A surface made of helix and β-strand poses two chemical problems for a binder. A strand offers backbone groups that need precisely placed hydrogen-bond partners, while a helix presents side chains, here a mixture of charged and nonpolar ones. The site in question lies on a BolA-like protein from Agaricomycetes, and the binder is a 123-residue nanobody.

Target sequence: MLALRRLFPATARSFSTTAQRRSAPAAKASPSPPVLSEGEQIIHDKLAAKFSPSQLLVQDVSGGCGTFYAITISSNAFKGLPIVKQHKLVTETLKSDIEGFHGLQIKTIAT

Starting nanobody: EVQLLESGGGEVQPGGSLRLSCAASGFTVSDSSMSWYRQAPGKQREWVSTISDIGNTFYAESVKGRFTISRDNAKNTLYLQMSSLRAEDTAVYYCAKLPAGVISRDEDSVDYWGQGTLVTVKP

Structure prediction before any mutation:
Amino acid sequence: MLALRRLFPATARSFSTTAQRRSAPAAKASPSPPVLSEGEQIIHDKLAAKFSPSQLLVQDVSGGCGTFYAITISSNAFKGLPIVKQHKLVTETLKSDIEGFHGLQIKTIAT
Amino acid sequence: EVQLLESGGGEVQPGGSLRLSCAASGFTVSDSSMSWYRQAPGKQREWVSTISDIGNTFYAESVKGRFTISRDNAKNTLYLQMSSLRAEDTAVYYCAKLPAGVISRDEDSVDYWGQGTLVTVKP
Repeated sequence: MLALRRLFPATARSFSTTAQRRSAPAAKASPSPPVLSEGEQIIHDKLAAKFSPSQLLVQDVSGGCGTFYAITISSNAFKGLPIVKQHKLVTETLKSDIEGFHGLQIKTIAT
Repeated sequence: EVQLLESGGGEVQPGGSLRLSCAASGFTVSDSSMSWYRQAPGKQREWVSTISDIGNTFYAESVKGRFTISRDNAKNTLYLQMSSLRAEDTAVYYCAKLPAGVISRDEDSVDYWGQGTLVTVKP
């Protein structure tokens, strides 16, 4: 999901102090499974357990600070729901986690 | 089209109370996160409070315990109840709408702004 970086263009100013850490490219010839940060892993595991998603991407877009996450999630749990309700289900699942966030961006796909 | 119209600003004595209203049109207030910001003369605009699409409320440390964000879905209106007002609360207060699926206290994430309402706390 390389397009996730395009989901966070307006907050570049807040990342200037930590940009060094996230700009280290890992251009590997034989990719290992993606390594999630601790914050990404916690969110990922909660959403995986709740929605049994067919696709789930959780990315810290705060430059490694753990304060802003972009989420893309595909699940049949969203089937038949208006988009607003789909977002609310994800927000409700993460309500305790958001207390510490500066931002959260959610894209839901009903499958 | 989305429109946000603030009202309820005015002059108040220190320790007093005031309720700001933001009448929304073009969307339903419970379908997105909504925020209040404020800007004192000569200062940067600062985040005050957010209510999420599911009703979670968040407050800047400087206003916790004194301000309450709420909404009335039937009237499609966002509120900020301000109590124990102090001189440093003097500012233009802005209503803000965030995009669908976004919760943020970063003003660069704001989708639409109101025109603002002035609150003056007289010494």

Residues are numbered sequentially along each chain, without an antibody numbering scheme. The nanobody's CDR1 and CDR2 loops face the helical part of the target, from V84 to I98, while CDR3 runs alongside target residues H102 to I106. All structures and binding changes are computed predictions, not laboratory observations. Each variant is compared with the parent sequence, the best design up to that point.

## Variant 1: I103L

Following I103L in CDR3, the complex shows improved predicted binding. Both residues form a backbone hydrogen bond with target L104, but leucine also packs against target I98, as binder N56 now does. Moving the side-chain branch outward probably helps it reach this nonpolar surface. I103L enters the parent sequence.

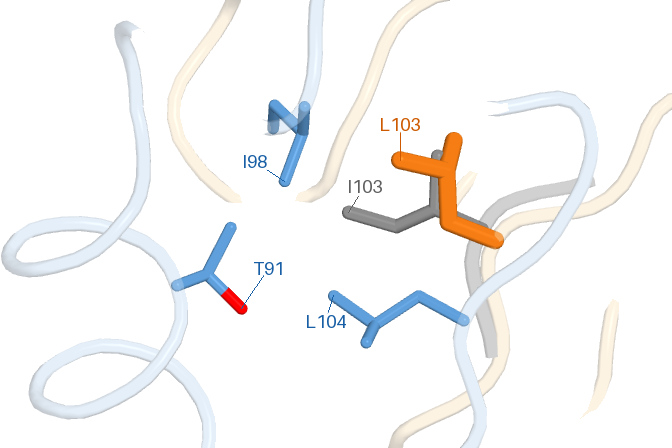
I103L near target T91, I98 and L104, with the old side chain gray, the new one orange and target residues blue. Throughout, dashed lines are the polar contacts of just the one model drawn; the description keeps to bonds found in a majority of the models.

## Variant 2: D31P and V102A

One would expect the D31P/V102A variant to bind far more weakly than the parent sequence. Binder D31 rests against target V84 in the parent, while V102 only grazes target L104 and Q105. The variant cannot be placed reliably on the target. Proline may distort CDR1, but the two effects cannot be separated. Neither mutation is kept.

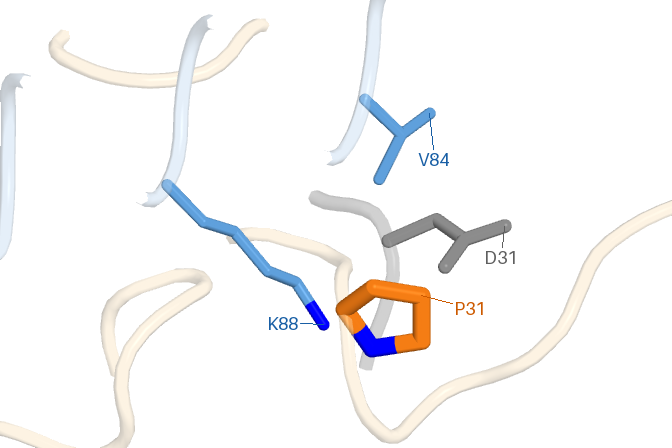
D31P laid onto the parent's pose, near target V84 and K88.

## Variant 3: R105G

Here R105G sharply lowers predicted binding and is rejected. The CDR3 arginine lies against target H102 and pairs with its backbone, whereas the variant has no dependable pose. Glycine could make the same hydrogen bond, so lost packing or added flexibility is the likelier cause.

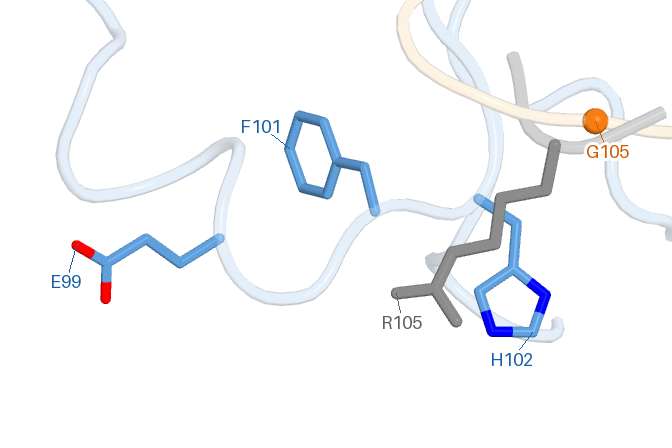
R105G laid onto the parent's pose, near target E99, F101 and H102.

## Variant 4: D31F and N56D

As a result of D31F and N56D, computed affinity decreases greatly. Binder position 31 still touches target V84. In CDR2, position 56 trades target I98 for packing and a salt bridge with target K95, and F58 loses contact with target E99. The new charge pair apparently cannot offset the other changes, and the parent stands.

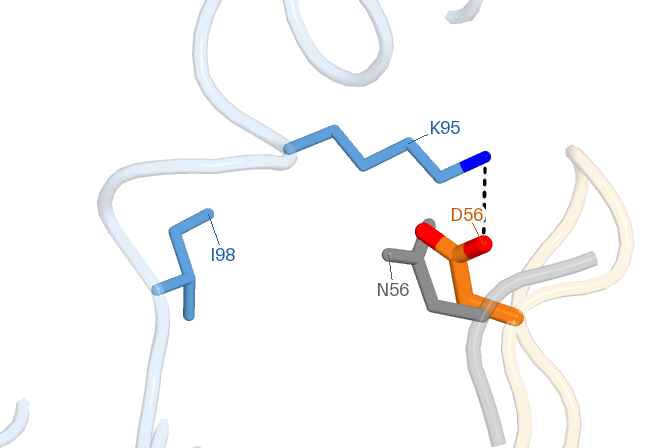
N56D with target K95 and I98.

## Variant 5: I54Y and F58M

Applied to this binder, I54Y and F58M are predicted to be highly detrimental. In the parent's CDR2, I54 nestles among target K88, T91, E92 and K95, while F58 covers target I98 and E99. The variant's placement is uncertain. Tyrosine may crowd the helix, or methionine may be a poor substitute for a flat ring. Both are dropped.

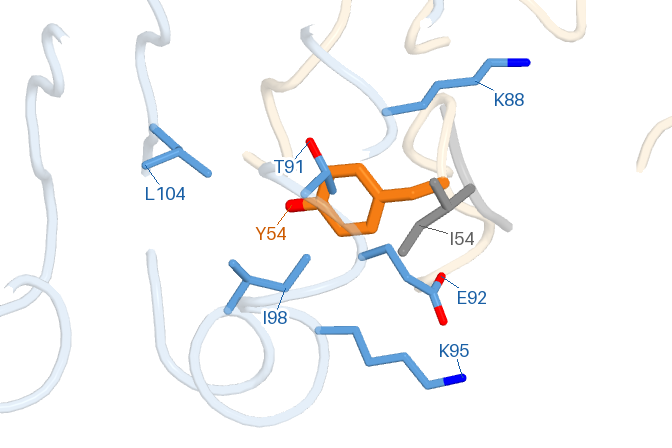
I54Y laid onto the parent's pose, among target K88, T91, E92 and K95.

## Variant 6: S109Y and D111P

Following S109Y and D111P, the modelled complex shows improved binding. Neither CDR3 position has a steady target contact beforehand. Y109 now packs against target F68 and Q105, while P111 still has no steady partner. The ring plausibly extends the interface across the strands, though proline could also help by shaping the loop. Both join the parent sequence.

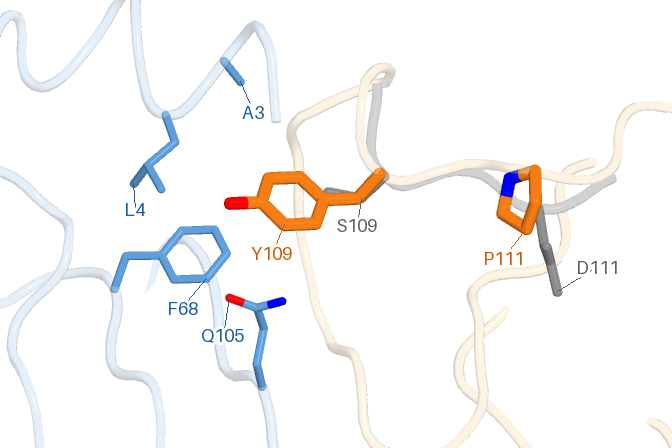
S109Y and D111P with target A3, L4, F68 and Q105.

## Variant 7: V102K and D108Y

One would expect the V102K/D108Y variant to bind more weakly. In CDR3, lysine preserves valine's packing against target Q105 and adds a hydrogen bond to it, while position 108 makes no lasting contact in either form. These contacts do not explain the decline. The pair is set aside.

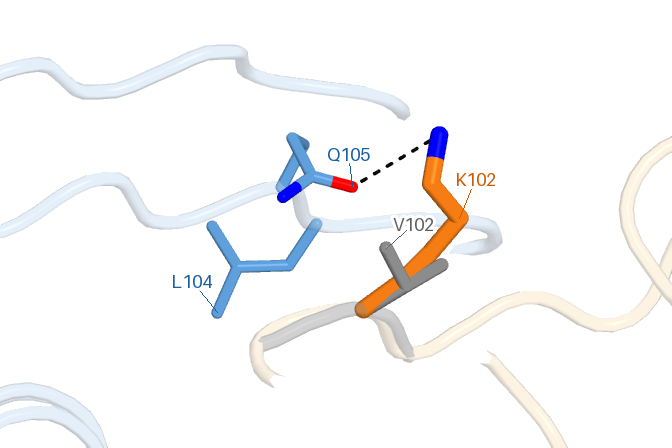
V102K near target L104 and Q105, with the parent laid onto the new pose.

## Variant 8: S30D

Here S30D keeps predicted binding about steady. This CDR1 position retains its backbone hydrogen bond to target K88 and adds a salt bridge to the same lysine. The attraction may only repay the cost of taking water away from the charges. The parent keeps serine.

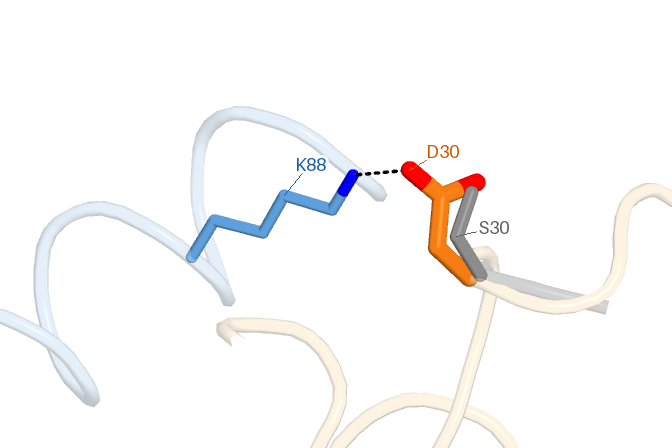
S30D beside target K88.

## Variant 9: D108R

With D108R, computed affinity essentially holds. Neither side chain at this CDR3 position engages the target consistently, which probably explains why reversing the charge matters so little. The mutation is not carried forward.

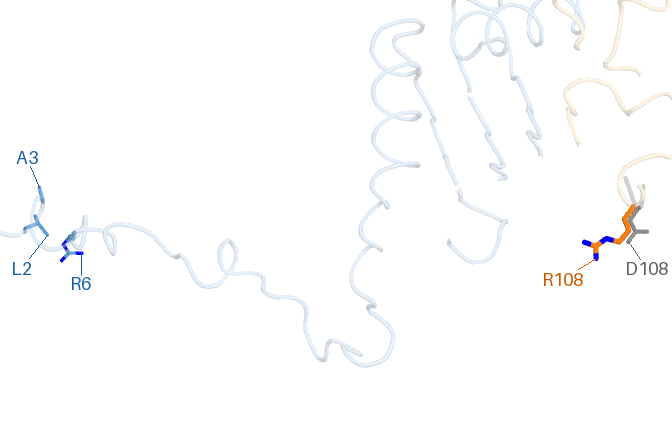
D108R with target L2, A3 and R6.

## Variant 10: L103A

Applied to this binder, L103A is predicted to be severely detrimental to binding. Leucine combines packing against target I98 with backbone pairing to target L104, and the alanine variant has no convincing bound arrangement. A methyl group is probably too short to anchor this stretch of CDR3. Leucine stays.

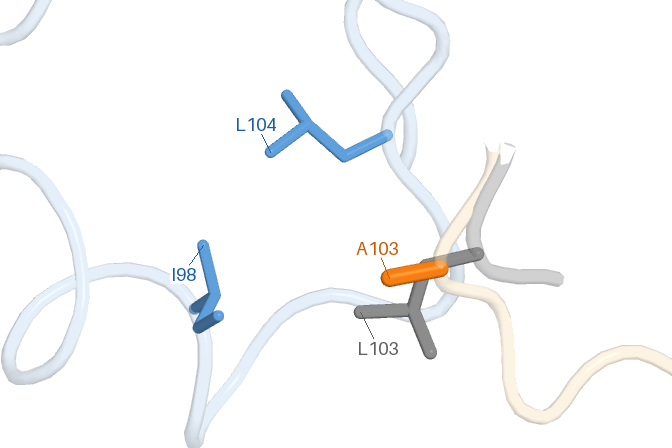
L103A with target I98 and L104.

## Variant 11: S104F and R105P

Following S104F and R105P, predicted binding is greatly impaired, and neither is kept. In the parent, S104 touches target F68 and R105 pairs with target H102; the variant's contacts cannot be assigned reliably. Proline lacks an amide hydrogen and could interrupt the backbone pairing, although phenylalanine's bulk may also contribute.

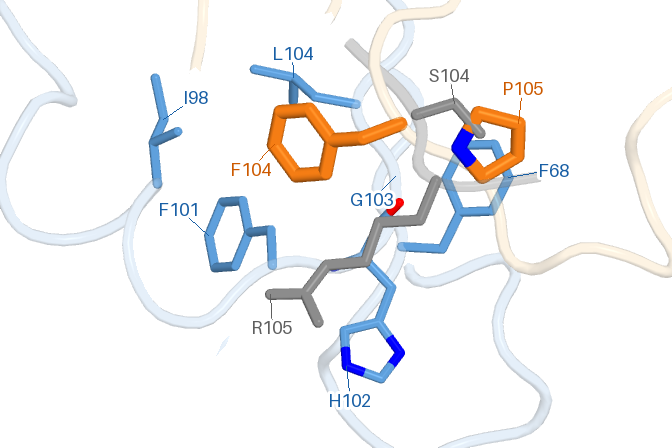
S104F and R105P with target F68, H102, G103 and L104.

## Variant 12: G101K and R105L

One would expect the G101K/R105L variant to bind much more weakly. The backbone of binder G101 hydrogen-bonds to target H87 and I106, while R105 secures the other end of the paired segment at target H102. No trustworthy pose emerges for the variant. Lysine may not fit where glycine lies, but losing arginine could matter too. The parent is unchanged.

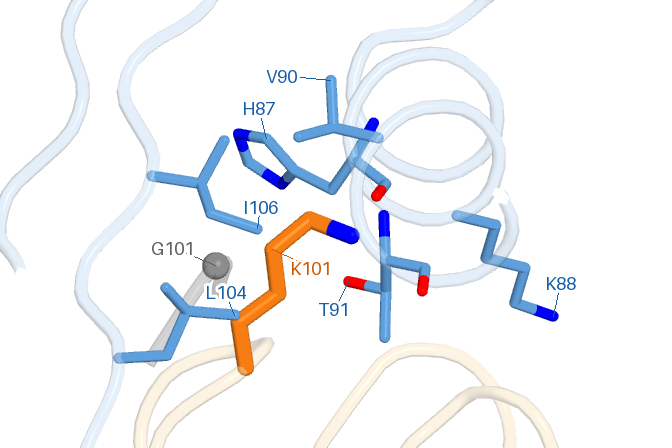
G101K laid onto the parent's pose, near target H87, T91, L104 and I106.

## Variant 13: N56L and V102W

Here N56L and V102W together lower predicted binding and are discarded. Binder L56 packs against target K95 and I98, which asparagine only brushes in this parent. W102 retains valine's contact with target Q105 and also reaches target F68. The added packing leaves the loss unexplained: more contact need not mean a better fit.

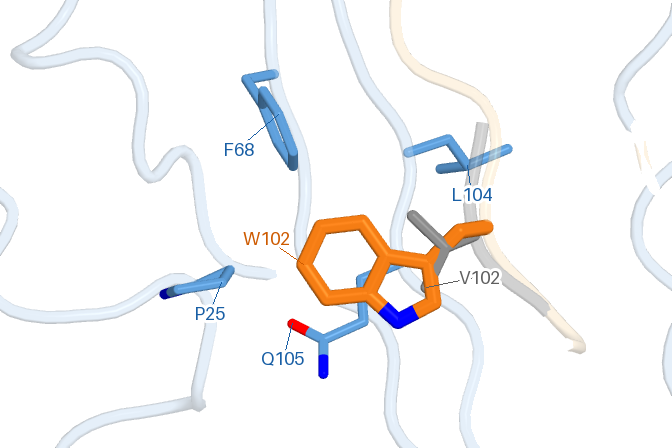
V102W with target P25, F68, L104 and Q105.

## Variant 14: L103V

As a result of L103V, modelled affinity decreases. The backbone bond to target L104 survives, but packing against target I98 disappears. New hydrogen bonds from binder D53 to target T91, and from binder R105 to the backbone of target E99, apparently do not compensate. Valine, like isoleucine, branches next to the backbone and seems to lack leucine's reach. L103 remains.

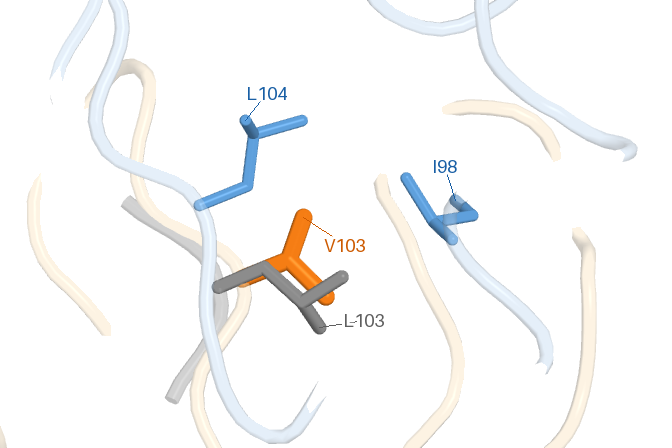
L103V with target I98 and L104.

## Variant 15: S104W

Applied to this binder, S104W is predicted to be strongly detrimental to binding. Serine sits against target F68, whereas tryptophan meets target G103 and the nanobody shifts position. The indole is probably too large for the original arrangement, so serine is retained.

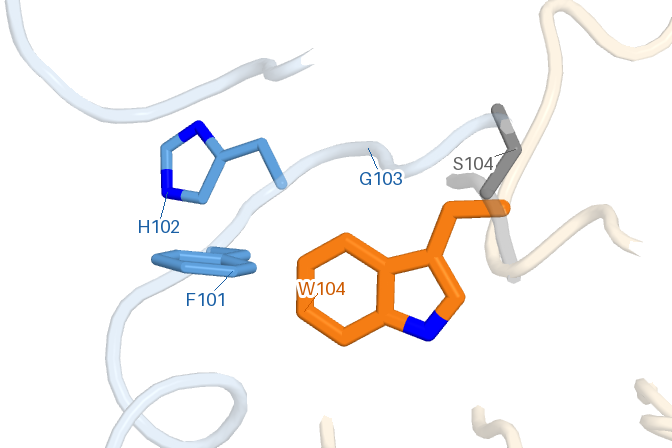
S104W near target F101, H102 and G103, with the parent laid onto the new pose.

## Variant 16: D53Q

Following D53Q in CDR2, the complex shows much poorer predicted binding. Both side chains lie against target K88, but binder L103 loses its contact with target I98. Removing a negative charge beside lysine may be costly, and the longer side chain may disturb the fit elsewhere. Aspartate stays.

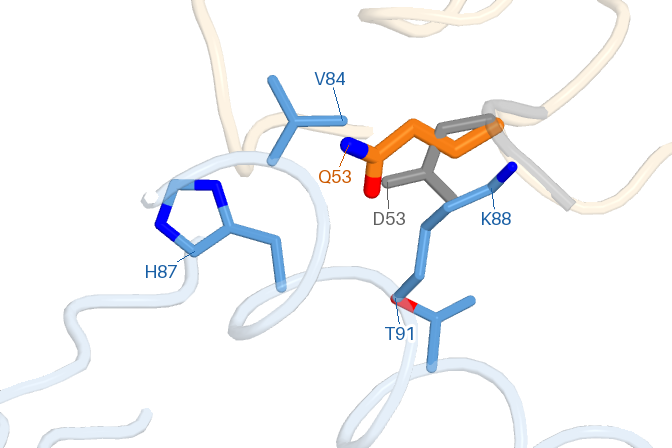
D53Q with target V84, H87, K88 and T91.

## Variant 17: N56D

One would expect the N56D variant to bind more weakly than the parent sequence. Asparagine's glancing contacts with target K95 and I98 give way to packing and a salt bridge with K95. A carboxylate may be costly so near the nonpolar I98, and it is not adopted. The larger loss in variant 4 suggests that D31F adds harm there, although the parents differ.

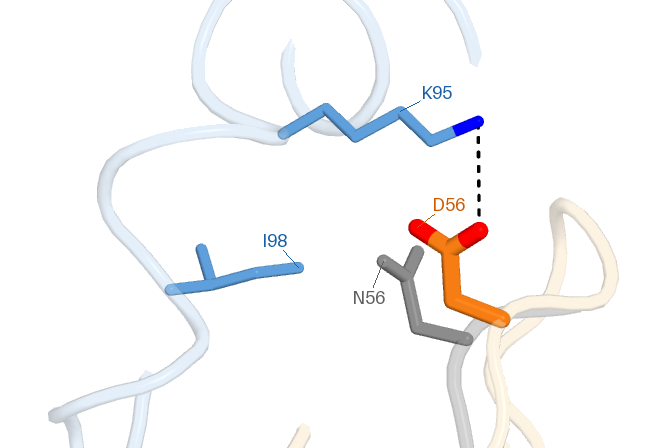
N56D beside target K95 and I98.

## Variant 18: S30G

Here S30G leaves predicted binding roughly level. The hydrogen bond to target K88 persists, and binder D31 gains a salt bridge to that lysine. Since serine, aspartate and glycine fare alike, position 30 seems to act through its backbone. The parent keeps S30.

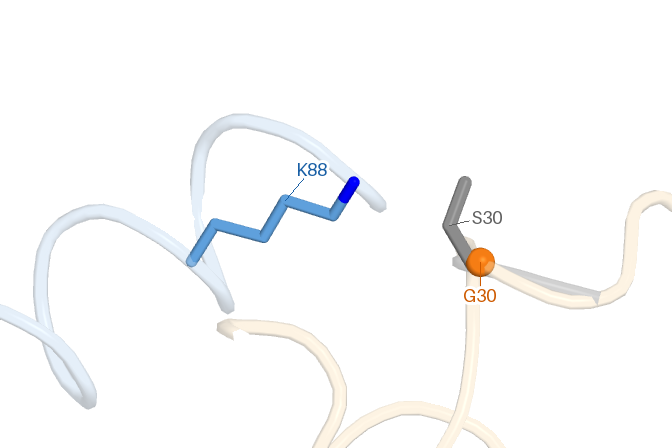
S30G beside target K88.

## Variant 19: S32Y

As a result of S32Y, predicted affinity increases. Serine at this CDR1 position has no persistent target contact, but tyrosine packs against target V84. The nanobody shifts, and its D31 forms a salt bridge with target K88. That bridge also appears with S30G without a gain, so covering the nonpolar valine or adjusting the pose is the likelier benefit. S32Y is kept.

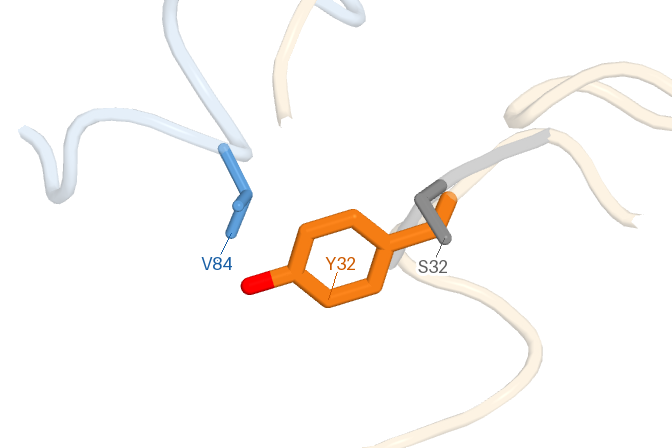
S32Y near target V84, with the parent laid onto the new pose.

## The resulting design

The best design combines S32Y, I103L, S109Y and D111P. It is predicted to bind far better than the starting nanobody, and its interface is modelled with confidence.

Final sequence: EVQLLESGGGEVQPGGSLRLSCAASGFTVSDYSMSWYRQAPGKQREWVSTISDIGNTFYAESVKGRFTISRDNAKNTLYLQMSSLRAEDTAVYYCAKLPAGVLSRDEDYVPYWGQGTLVTVKP

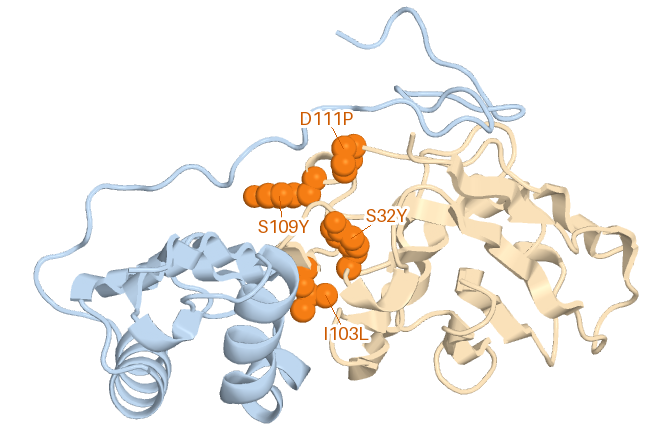
The final complex, with the target pale blue, the binder pale orange and side chains that differ from the start as orange spheres.

## What the target asks of a binder

The predictions favor a CDR3 whose backbone at positions 101, 103 and 105 pairs with target I106, L104 and H102, respectively. Along this stretch they prefer leucine at 103 to reach target I98, a small residue such as serine at 104, and arginine at 105. Glycine at 101 is best left in place, though it is changed only alongside another mutation.

Against the helical surface, the favored binder has aspartate at 53 beside target K88, neutral asparagine at 56, and the nonpolar pair I54 and F58. Tyrosines extend the interface, with Y32 against target V84 and Y109, introduced together with P111, against target F68. Binder positions 30 and 108 tolerate the single mutations tried.

The predictions argue against shortening binder residue 103, placing a bulky ring at 104, or putting glycine or, probably, proline at 105. They also give little reason to pursue a salt bridge or hydrogen bond for its own sake. Added contacts appear most useful when they cover nonpolar surface at the edges of the site and leave the central backbone pairing and packing intact.